User: The target is acyl carrier protein (ACP) from Mycoplasmopsis: MNTREIIIKKLQNLTKVKFNEDSLLEDLKIDSLDLAELIIEAEQAFEISIDDNKLNDVKTVKDVILLIENSN

The starting nanobody, numbered sequentially, is: QVQLVESGGGVVQPGRSLRLSCAASGFTSILVSMGWYRQAPGKQRELVASIETIGGTTNYADSVKGRFTISRDNSKNTMYLQMNSLKPEDTAVYYCATEGVSRRTLVLTTHWGQGTQVTVSS

Model: All structures and binding outcomes discussed here are computed predictions, not measurements.

User: Does Thr53→Asn + Ile54→Thr loosen the binder's hold on the target?

Model: No, the predicted hold is about the same, so the starting design remains the running best. In CDR2, Thr53 only grazes the target, whereas Asn53 hydrogen-bonds to target Asn56. Thr54 keeps isoleucine's contact with target Leu35, and both new residues bond through their backbones to target Ser32. Binder Gly55 loses its backbone bond with target Val58, which may offset these gains.

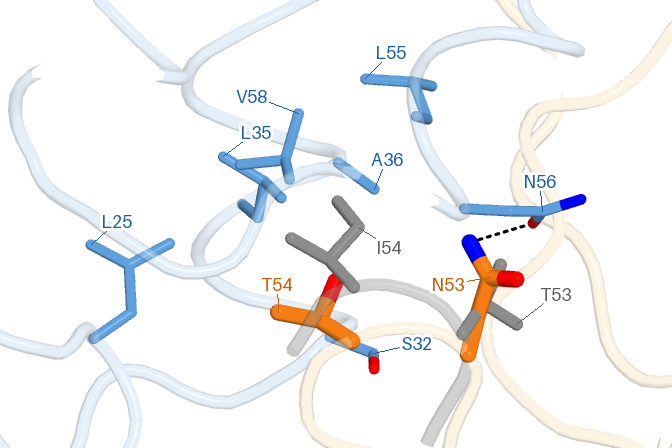
Thr53→Asn + Ile54→Thr, with old side chains in gray, new ones in orange, and target residues including Ser32, Leu35 and Asn56 in blue. Each close-up shows one of several predicted models, with close polar atoms joined by dashes; the discussion ignores those that don't recur across predictions.

User: Should I prioritize Thr53→Leu + Arg103→Leu when choosing binders to make?

Model: No, predicted binding falls sharply. Arg103, in CDR3, lies against target Ile40 and forms salt bridges with target Glu43 and Asp52. Leucine has no charge to pair with those acids, a plausible cause, but the variant has no reliable pose and position 53 changes too.

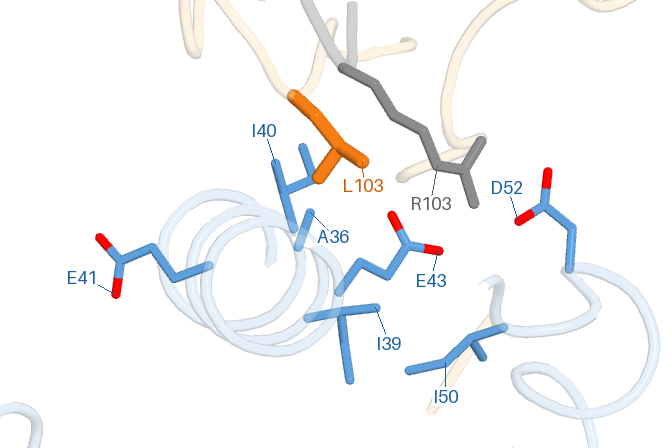
Arg103→Leu laid onto the earlier pose, near target Ile40, Glu43 and Asp52.

User: Claim: Glu52→His + Thr53→Val makes a better binder than the running best. Agree or disagree?

Model: Disagree; it is predicted to be about equal. Binder Glu52 rests against target Ser32, which His52 only brushes. Val53, like threonine, scarcely reaches target Leu55 and Asn56, so little changes at the interface.

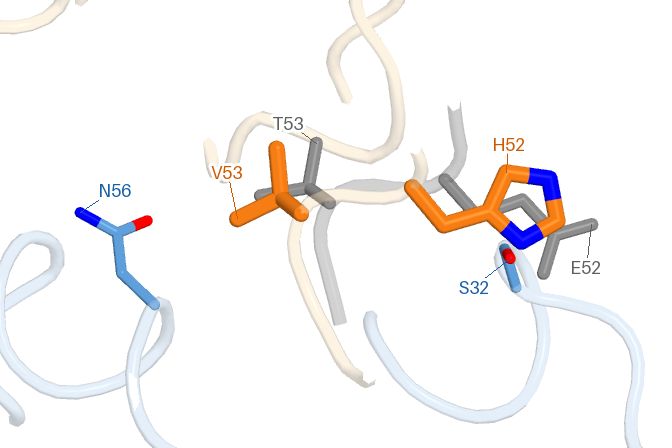
Glu52→His + Thr53→Val beside target Ser32 and Asn56.

User: Does Gly55→Phe + Thr57→Asn + Arg103→Tyr retain less affinity than the running best?

Model: Yes, it is predicted to retain far less. Tyrosine cannot reproduce arginine's salt bridges, and phenylalanine adds bulk where Gly55 bonds to the backbone of target Val58. Thr57 has only a faint contact with target Glu26 to lose. Without a dependable pose for the variant, the cause remains uncertain.

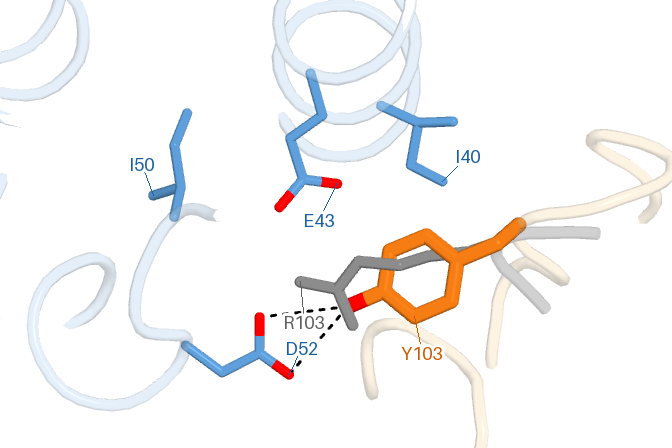
Arg103→Tyr with target Ile40, Glu43 and Asp52.

User: Would Ile30→Leu + Thr57→Gly bind more weakly than the running best, or more strongly?

Model: More strongly, by prediction, and it becomes the running best. In CDR1, Leu30 keeps isoleucine's contacts with target Ile39 and Ile40 and adds Ala36 on the same helix. Gly57 gives up the faint touch on target Glu26. Broader nonpolar contact or a more flexible CDR2 could help, but the two effects are not separated.

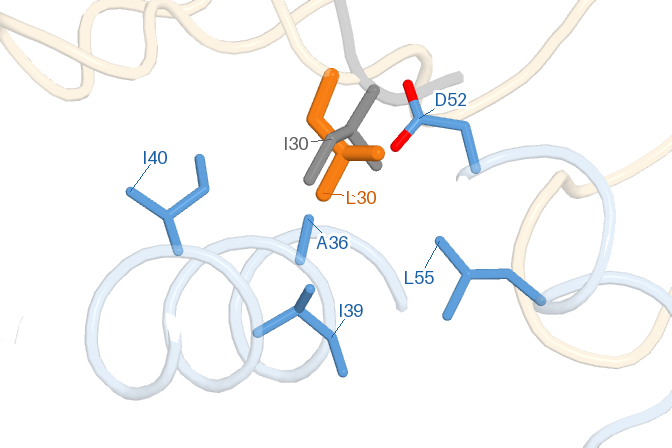
Ile30→Leu near target Ala36, Ile39 and Ile40.

User: Does Val32→Leu + Gly55→Lys reduce how well the binder holds on?

Model: Yes, the modelled hold is reduced. Val32 sits against target Ser32, while the longer leucine only skims Ser32 and Ala36. In the running best, Gly55 makes backbone hydrogen bonds with target Leu55 and Lys59. Lys55 trades them for contact with target Leu35 and a bond to the backbone of target Ile30, possibly a poor exchange.

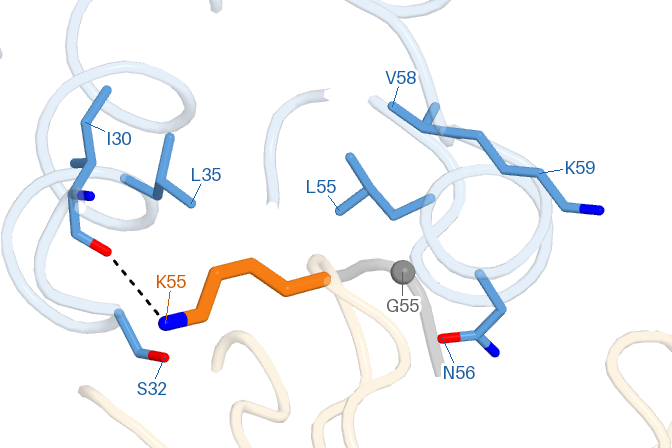
Gly55→Lys among target Ile30, Leu35, Leu55 and Lys59.

User: Does Ile54→Phe + Gly55→Pro deserve priority?

Model: Not particularly; predicted binding is essentially unchanged. Phe54 keeps isoleucine's contacts with target Leu35, Leu55 and Val58 and extends to Leu25, Ile39 and Val64. Pro55 meets target Leu25, Glu26 and Leu35 but loses glycine's backbone bonds. The added packing may just balance the lost hydrogen bonding.

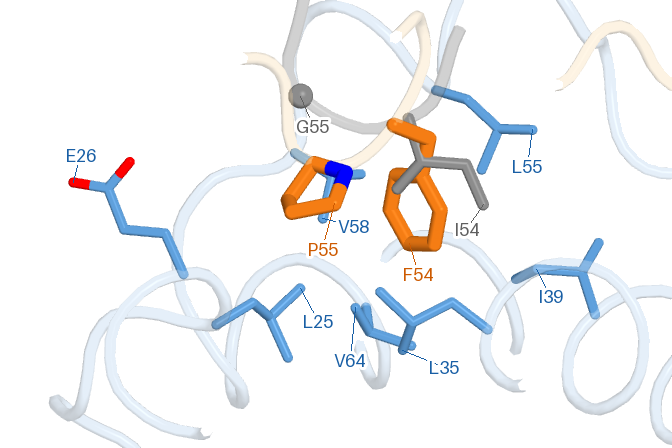
Ile54→Phe + Gly55→Pro with target Leu25, Leu35, Ile39, Leu55 and Val58.

User: Claim: Ile54→Tyr + Val101→Phe + Ser102→Arg beats the running best. Agree or disagree?

Model: Disagree; it is predicted to bind worse, and the pose shifts. Tyr54 gains hydrogen bonds but stops packing against target Leu55 and Val58. In CDR3, Phe101 keeps target Leu33 and swaps Ile40 for Ala36, while Arg102 finds no lasting partner. Binder Leu30 also leaves target Ile39 and Ile40, suggesting that the larger residues draw the binder off that nonpolar patch.

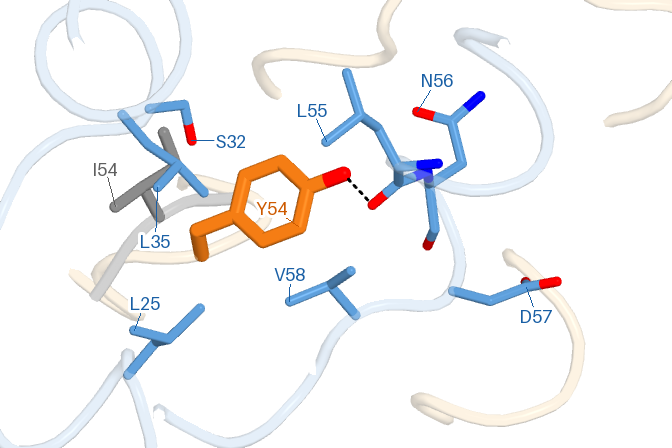
Ile54→Tyr, with the old binder laid onto the new pose, near target Leu25, Ser32, Leu35 and Leu55.

User: Does Leu30→Val + Ile54→Tyr + Ser102→Phe retain less affinity than the running best?

Model: Yes, its computed affinity is lower. The shorter Val30 no longer reaches target Ile39. Tyr54 picks up target Ser32 and Asn56 but loses Val58, and Phe102 makes no stable contact. Binder Glu52 also comes close to target Asp31, where like charges may repel. Any of these could contribute.

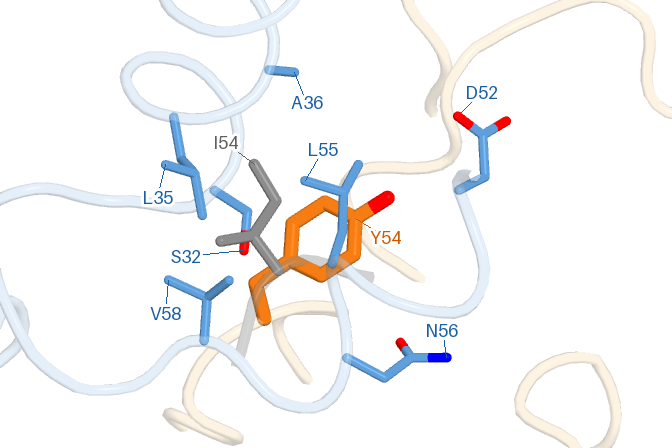
Ile54→Tyr with target Ser32, Leu35, Leu55, Asn56 and Val58.

User: Would Gly56→Asn + Arg103→Ala be weaker or stronger than the running best?

Model: Much weaker, the predictions say, with no trustworthy pose. Binder Gly56 only brushes target Asn56 and Lys59, whereas Arg103 bridges target Glu43 and Asp52. Alanine lacks both the reach and the charge for that, which is the likelier explanation, although replacing glycine could also strain the loop.

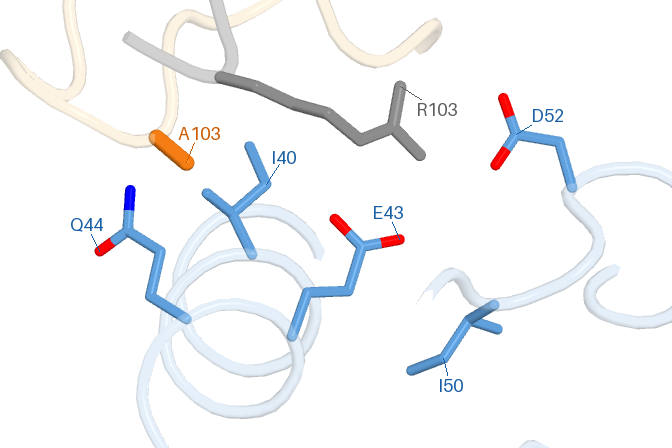
Arg103→Ala laid onto the earlier pose, near target Ile40, Glu43 and Asp52.

User: Does Val32→Ile + Val101→Leu weaken the binder's hold?

Model: No, the expected hold is about the same, and the running best stands. Ile32 moves from target Ser32 to Leu33 and Ala36. Leu101 keeps valine's contacts with target Leu33 and Ile40 and adds Ala36 and Glu37. The contacts do not explain why this wider coverage brings no net gain.

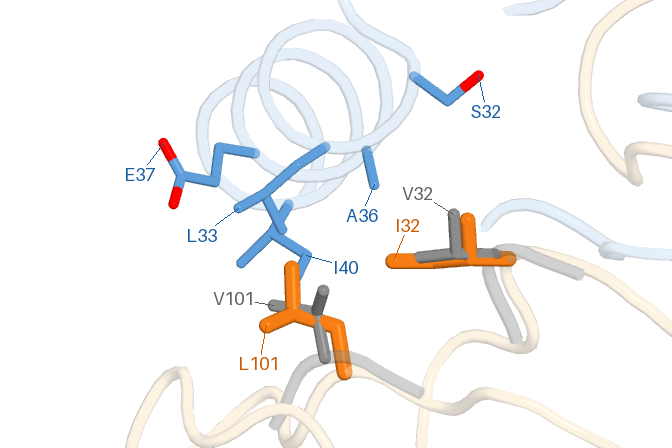
Val32→Ile + Val101→Leu along target Ser32, Leu33, Ala36, Glu37 and Ile40.

User: Should I prioritize Gly55→Leu + Arg103→Lys?

Model: No, predicted binding falls. The binder's new leucine touches target Leu25, Ile30, Asp31 and Leu35, but glycine's backbone bonds to target Leu55 and Lys59 give way to one with Ser32. Lys103 preserves both salt bridges. The cost may lie in the altered loop or in losing arginine's broad, flat charged group.

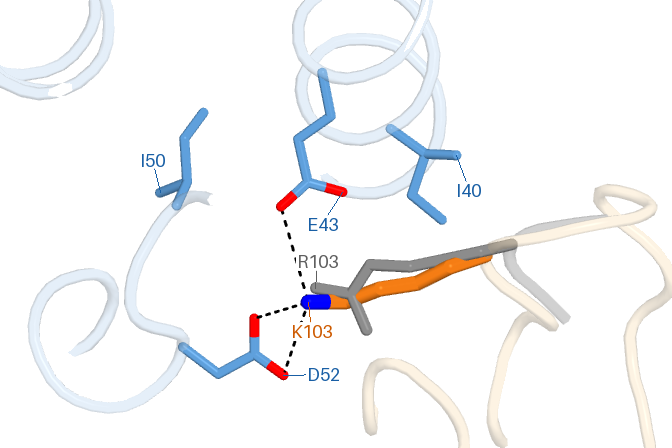
Arg103→Lys beside target Ile40, Glu43 and Asp52.

User: Claim: Leu30→Ile + Val101→Leu is a better binder than the running best. Agree or disagree?

Model: Agree, it is predicted to bind better and becomes the running best, with Gly57 retained. Position 30 returns to isoleucine, keeping target Ala36 and Ile40 but releasing Ile39. Leu101 again spans target Leu33, Ala36, Glu37 and Ile40, and binder Val32 gains a backbone bond to target Ser32 and contact with Leu33. Since Leu101 brings no gain alongside Ile32, any benefit from it seems to depend on the accompanying residues.

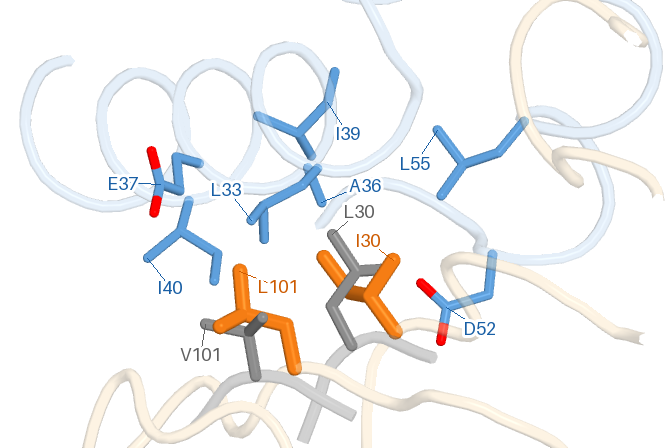
Leu30→Ile + Val101→Leu with target Leu33, Ala36, Glu37, Ile39 and Ile40.

User: Does Ile30→Val + Leu101→Ile + Leu106→Val retain less affinity than the running best?

Model: Yes, far less is predicted. Val30 still meets target Ala36 and Ile40, but Ile101 loses target Ala36 and Glu37, and Val106 loses leucine's contact with target Ile40. All three remain hydrophobic, so side-chain length and branching probably matter against this helix.

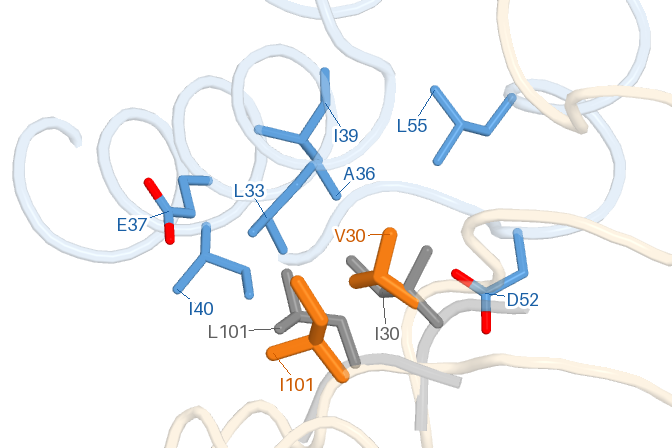
Ile30→Val + Leu101→Ile near target Leu33, Ala36, Glu37 and Ile40.

User: Would Thr53→Leu + Arg103→Lys bind more weakly or more strongly?

Model: Far more weakly, by prediction. Where Thr53 only grazes the target, Leu53 makes a backbone bond to target Ser32. Lys103 keeps both salt bridges and its contact with target Ile40, but no longer packs against target Glu43. These modest changes do not fully explain so large a drop.

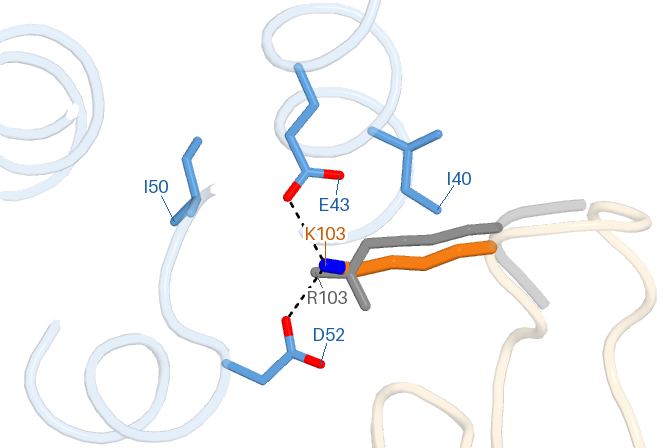
Arg103→Lys with target Ile40, Glu43, Ile50 and Asp52.

User: Does Thr53→His + Arg103→Lys reduce the binder's hold?

Model: Yes, the predicted hold is greatly reduced. His53 engages more than threonine does, hydrogen-bonding to target Asp52 and Asn56 and resting against Leu55. Lys103, however, bridges only target Glu43 and loses Asp52, while binder Val32 loses its bond to target Ser32. The new bonds apparently cannot make up the difference.

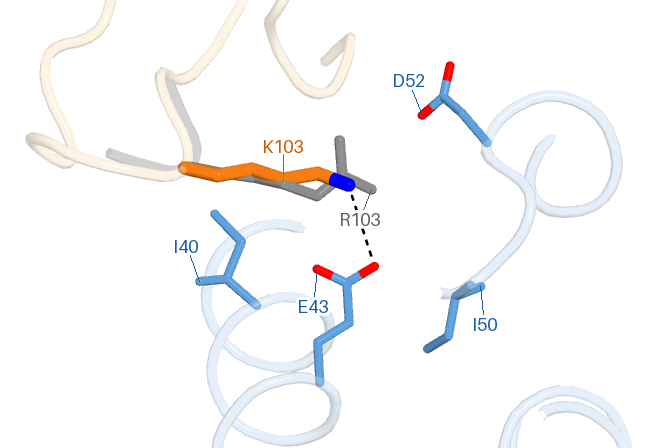
Arg103→Lys near target Glu43 and Asp52.

User: Should Thr53→Ser + Leu108→His be a priority to make?

Model: No, computed binding falls. Ser53, like threonine, hardly touches the target. In CDR3, His108 still lies against target Leu33, but a polar ring may suit that nonpolar partner less than leucine does. Binder Val32 and Glu52 also lose hydrogen bonds with target Ser32.

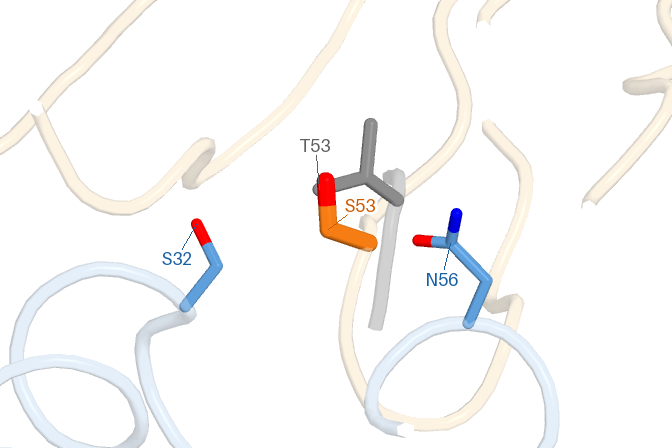
Thr53→Ser beside target Ser32 and Asn56.

User: Claim: Glu52→Asn + Ile54→Tyr improves on the running best. Agree or disagree?

Model: Disagree; it is predicted to bind far worse. Asn52 still touches target Ser32 but loses glutamate's bond to that residue's backbone and its contact with target Asp31. Tyr54 keeps most of isoleucine's partners but loses target Val58, as does the backbone of binder Gly55. Every Tyr54 variant loses that packing and fares worse, hinting at a poor fit, though none tests tyrosine alone.

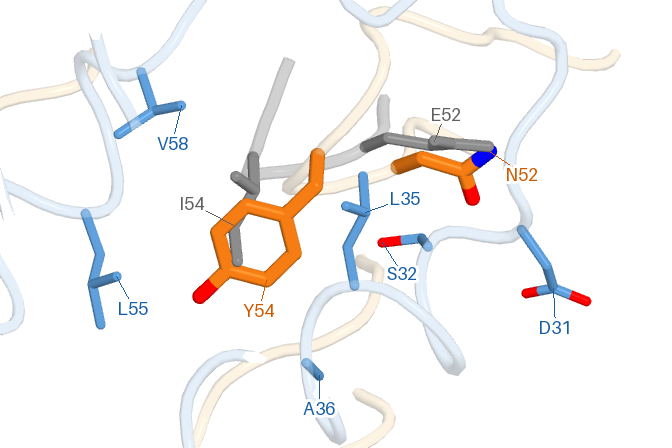
Glu52→Asn + Ile54→Tyr with target Asp31, Ser32, Leu35 and Val58.

User: Does Ser29→Gly + Thr53→Ile + Gly100→Thr retain less affinity than the running best?

Model: No, it is predicted to hold more, and it becomes the running best. Before and after, position 29 only brushes target Asp52, position 53 skims target Ser32, Leu55 and Asn56, and position 100 has no persistent contact. The contacts do not explain the gain; an effect on loop shape is one possibility.

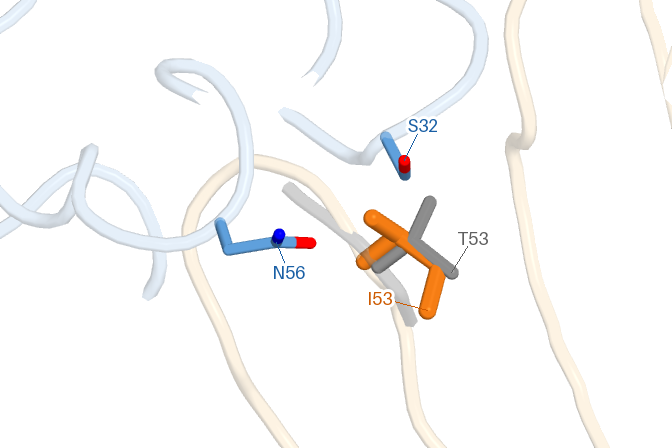
Thr53→Ile near target Ser32 and Asn56.

User: Which design is best overall?

Model: That last variant, which is predicted to bind far better than the start, with a confidently modelled interface. It carries Ser29→Gly + Thr53→Ile + Thr57→Gly + Gly100→Thr + Val101→Leu.

Its sequence is: QVQLVESGGGVVQPGRSLRLSCAASGFTGILVSMGWYRQAPGKQRELVASIEIIGGGTNYADSVKGRFTISRDNSKNTMYLQMNSLKPEDTAVYYCATETLSRRTLVLTTHWGQGTQVTVSS

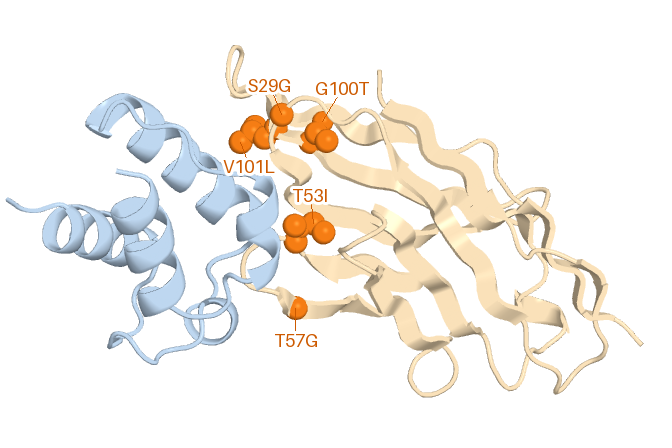
The final complex, with the target in pale blue, the binder in pale orange and side chains that differ from the start as orange spheres.

User: What does this target want from a binder?

Model: The predictions favor aliphatic side chains covering the helix face formed by target Leu33, Ala36 and Ile40. Binder Ile30, Val32, Leu101, Leu106 and Leu108 provide them. Beside that face, they favor Arg103 pairing with target Glu43 and Asp52. Every variant that replaces it is predicted to bind worse, even with lysine, although each also alters CDR2.

In CDR2, they favor a hydrophobic residue at 54 against target Leu35, Leu55 and Val58, with Gly55 making a backbone bond to the target. Ile54 serves, and Phe54 with Pro55 is about equal. Binder Val32, Glu52 and Ile54 add hydrogen bonds to target Ser32. Gly29, Ile53, Gly57 and Thr100 come with improved variants but make little contact, and none can be credited alone.

The predictions argue against tyrosine at 54, lysine or leucine at 55, and shorter or more polar replacements for the CDR3 leucines, all judged from combined mutations. They also caution against adding contacts at the expense of existing salt bridges, backbone bonds and nonpolar packing.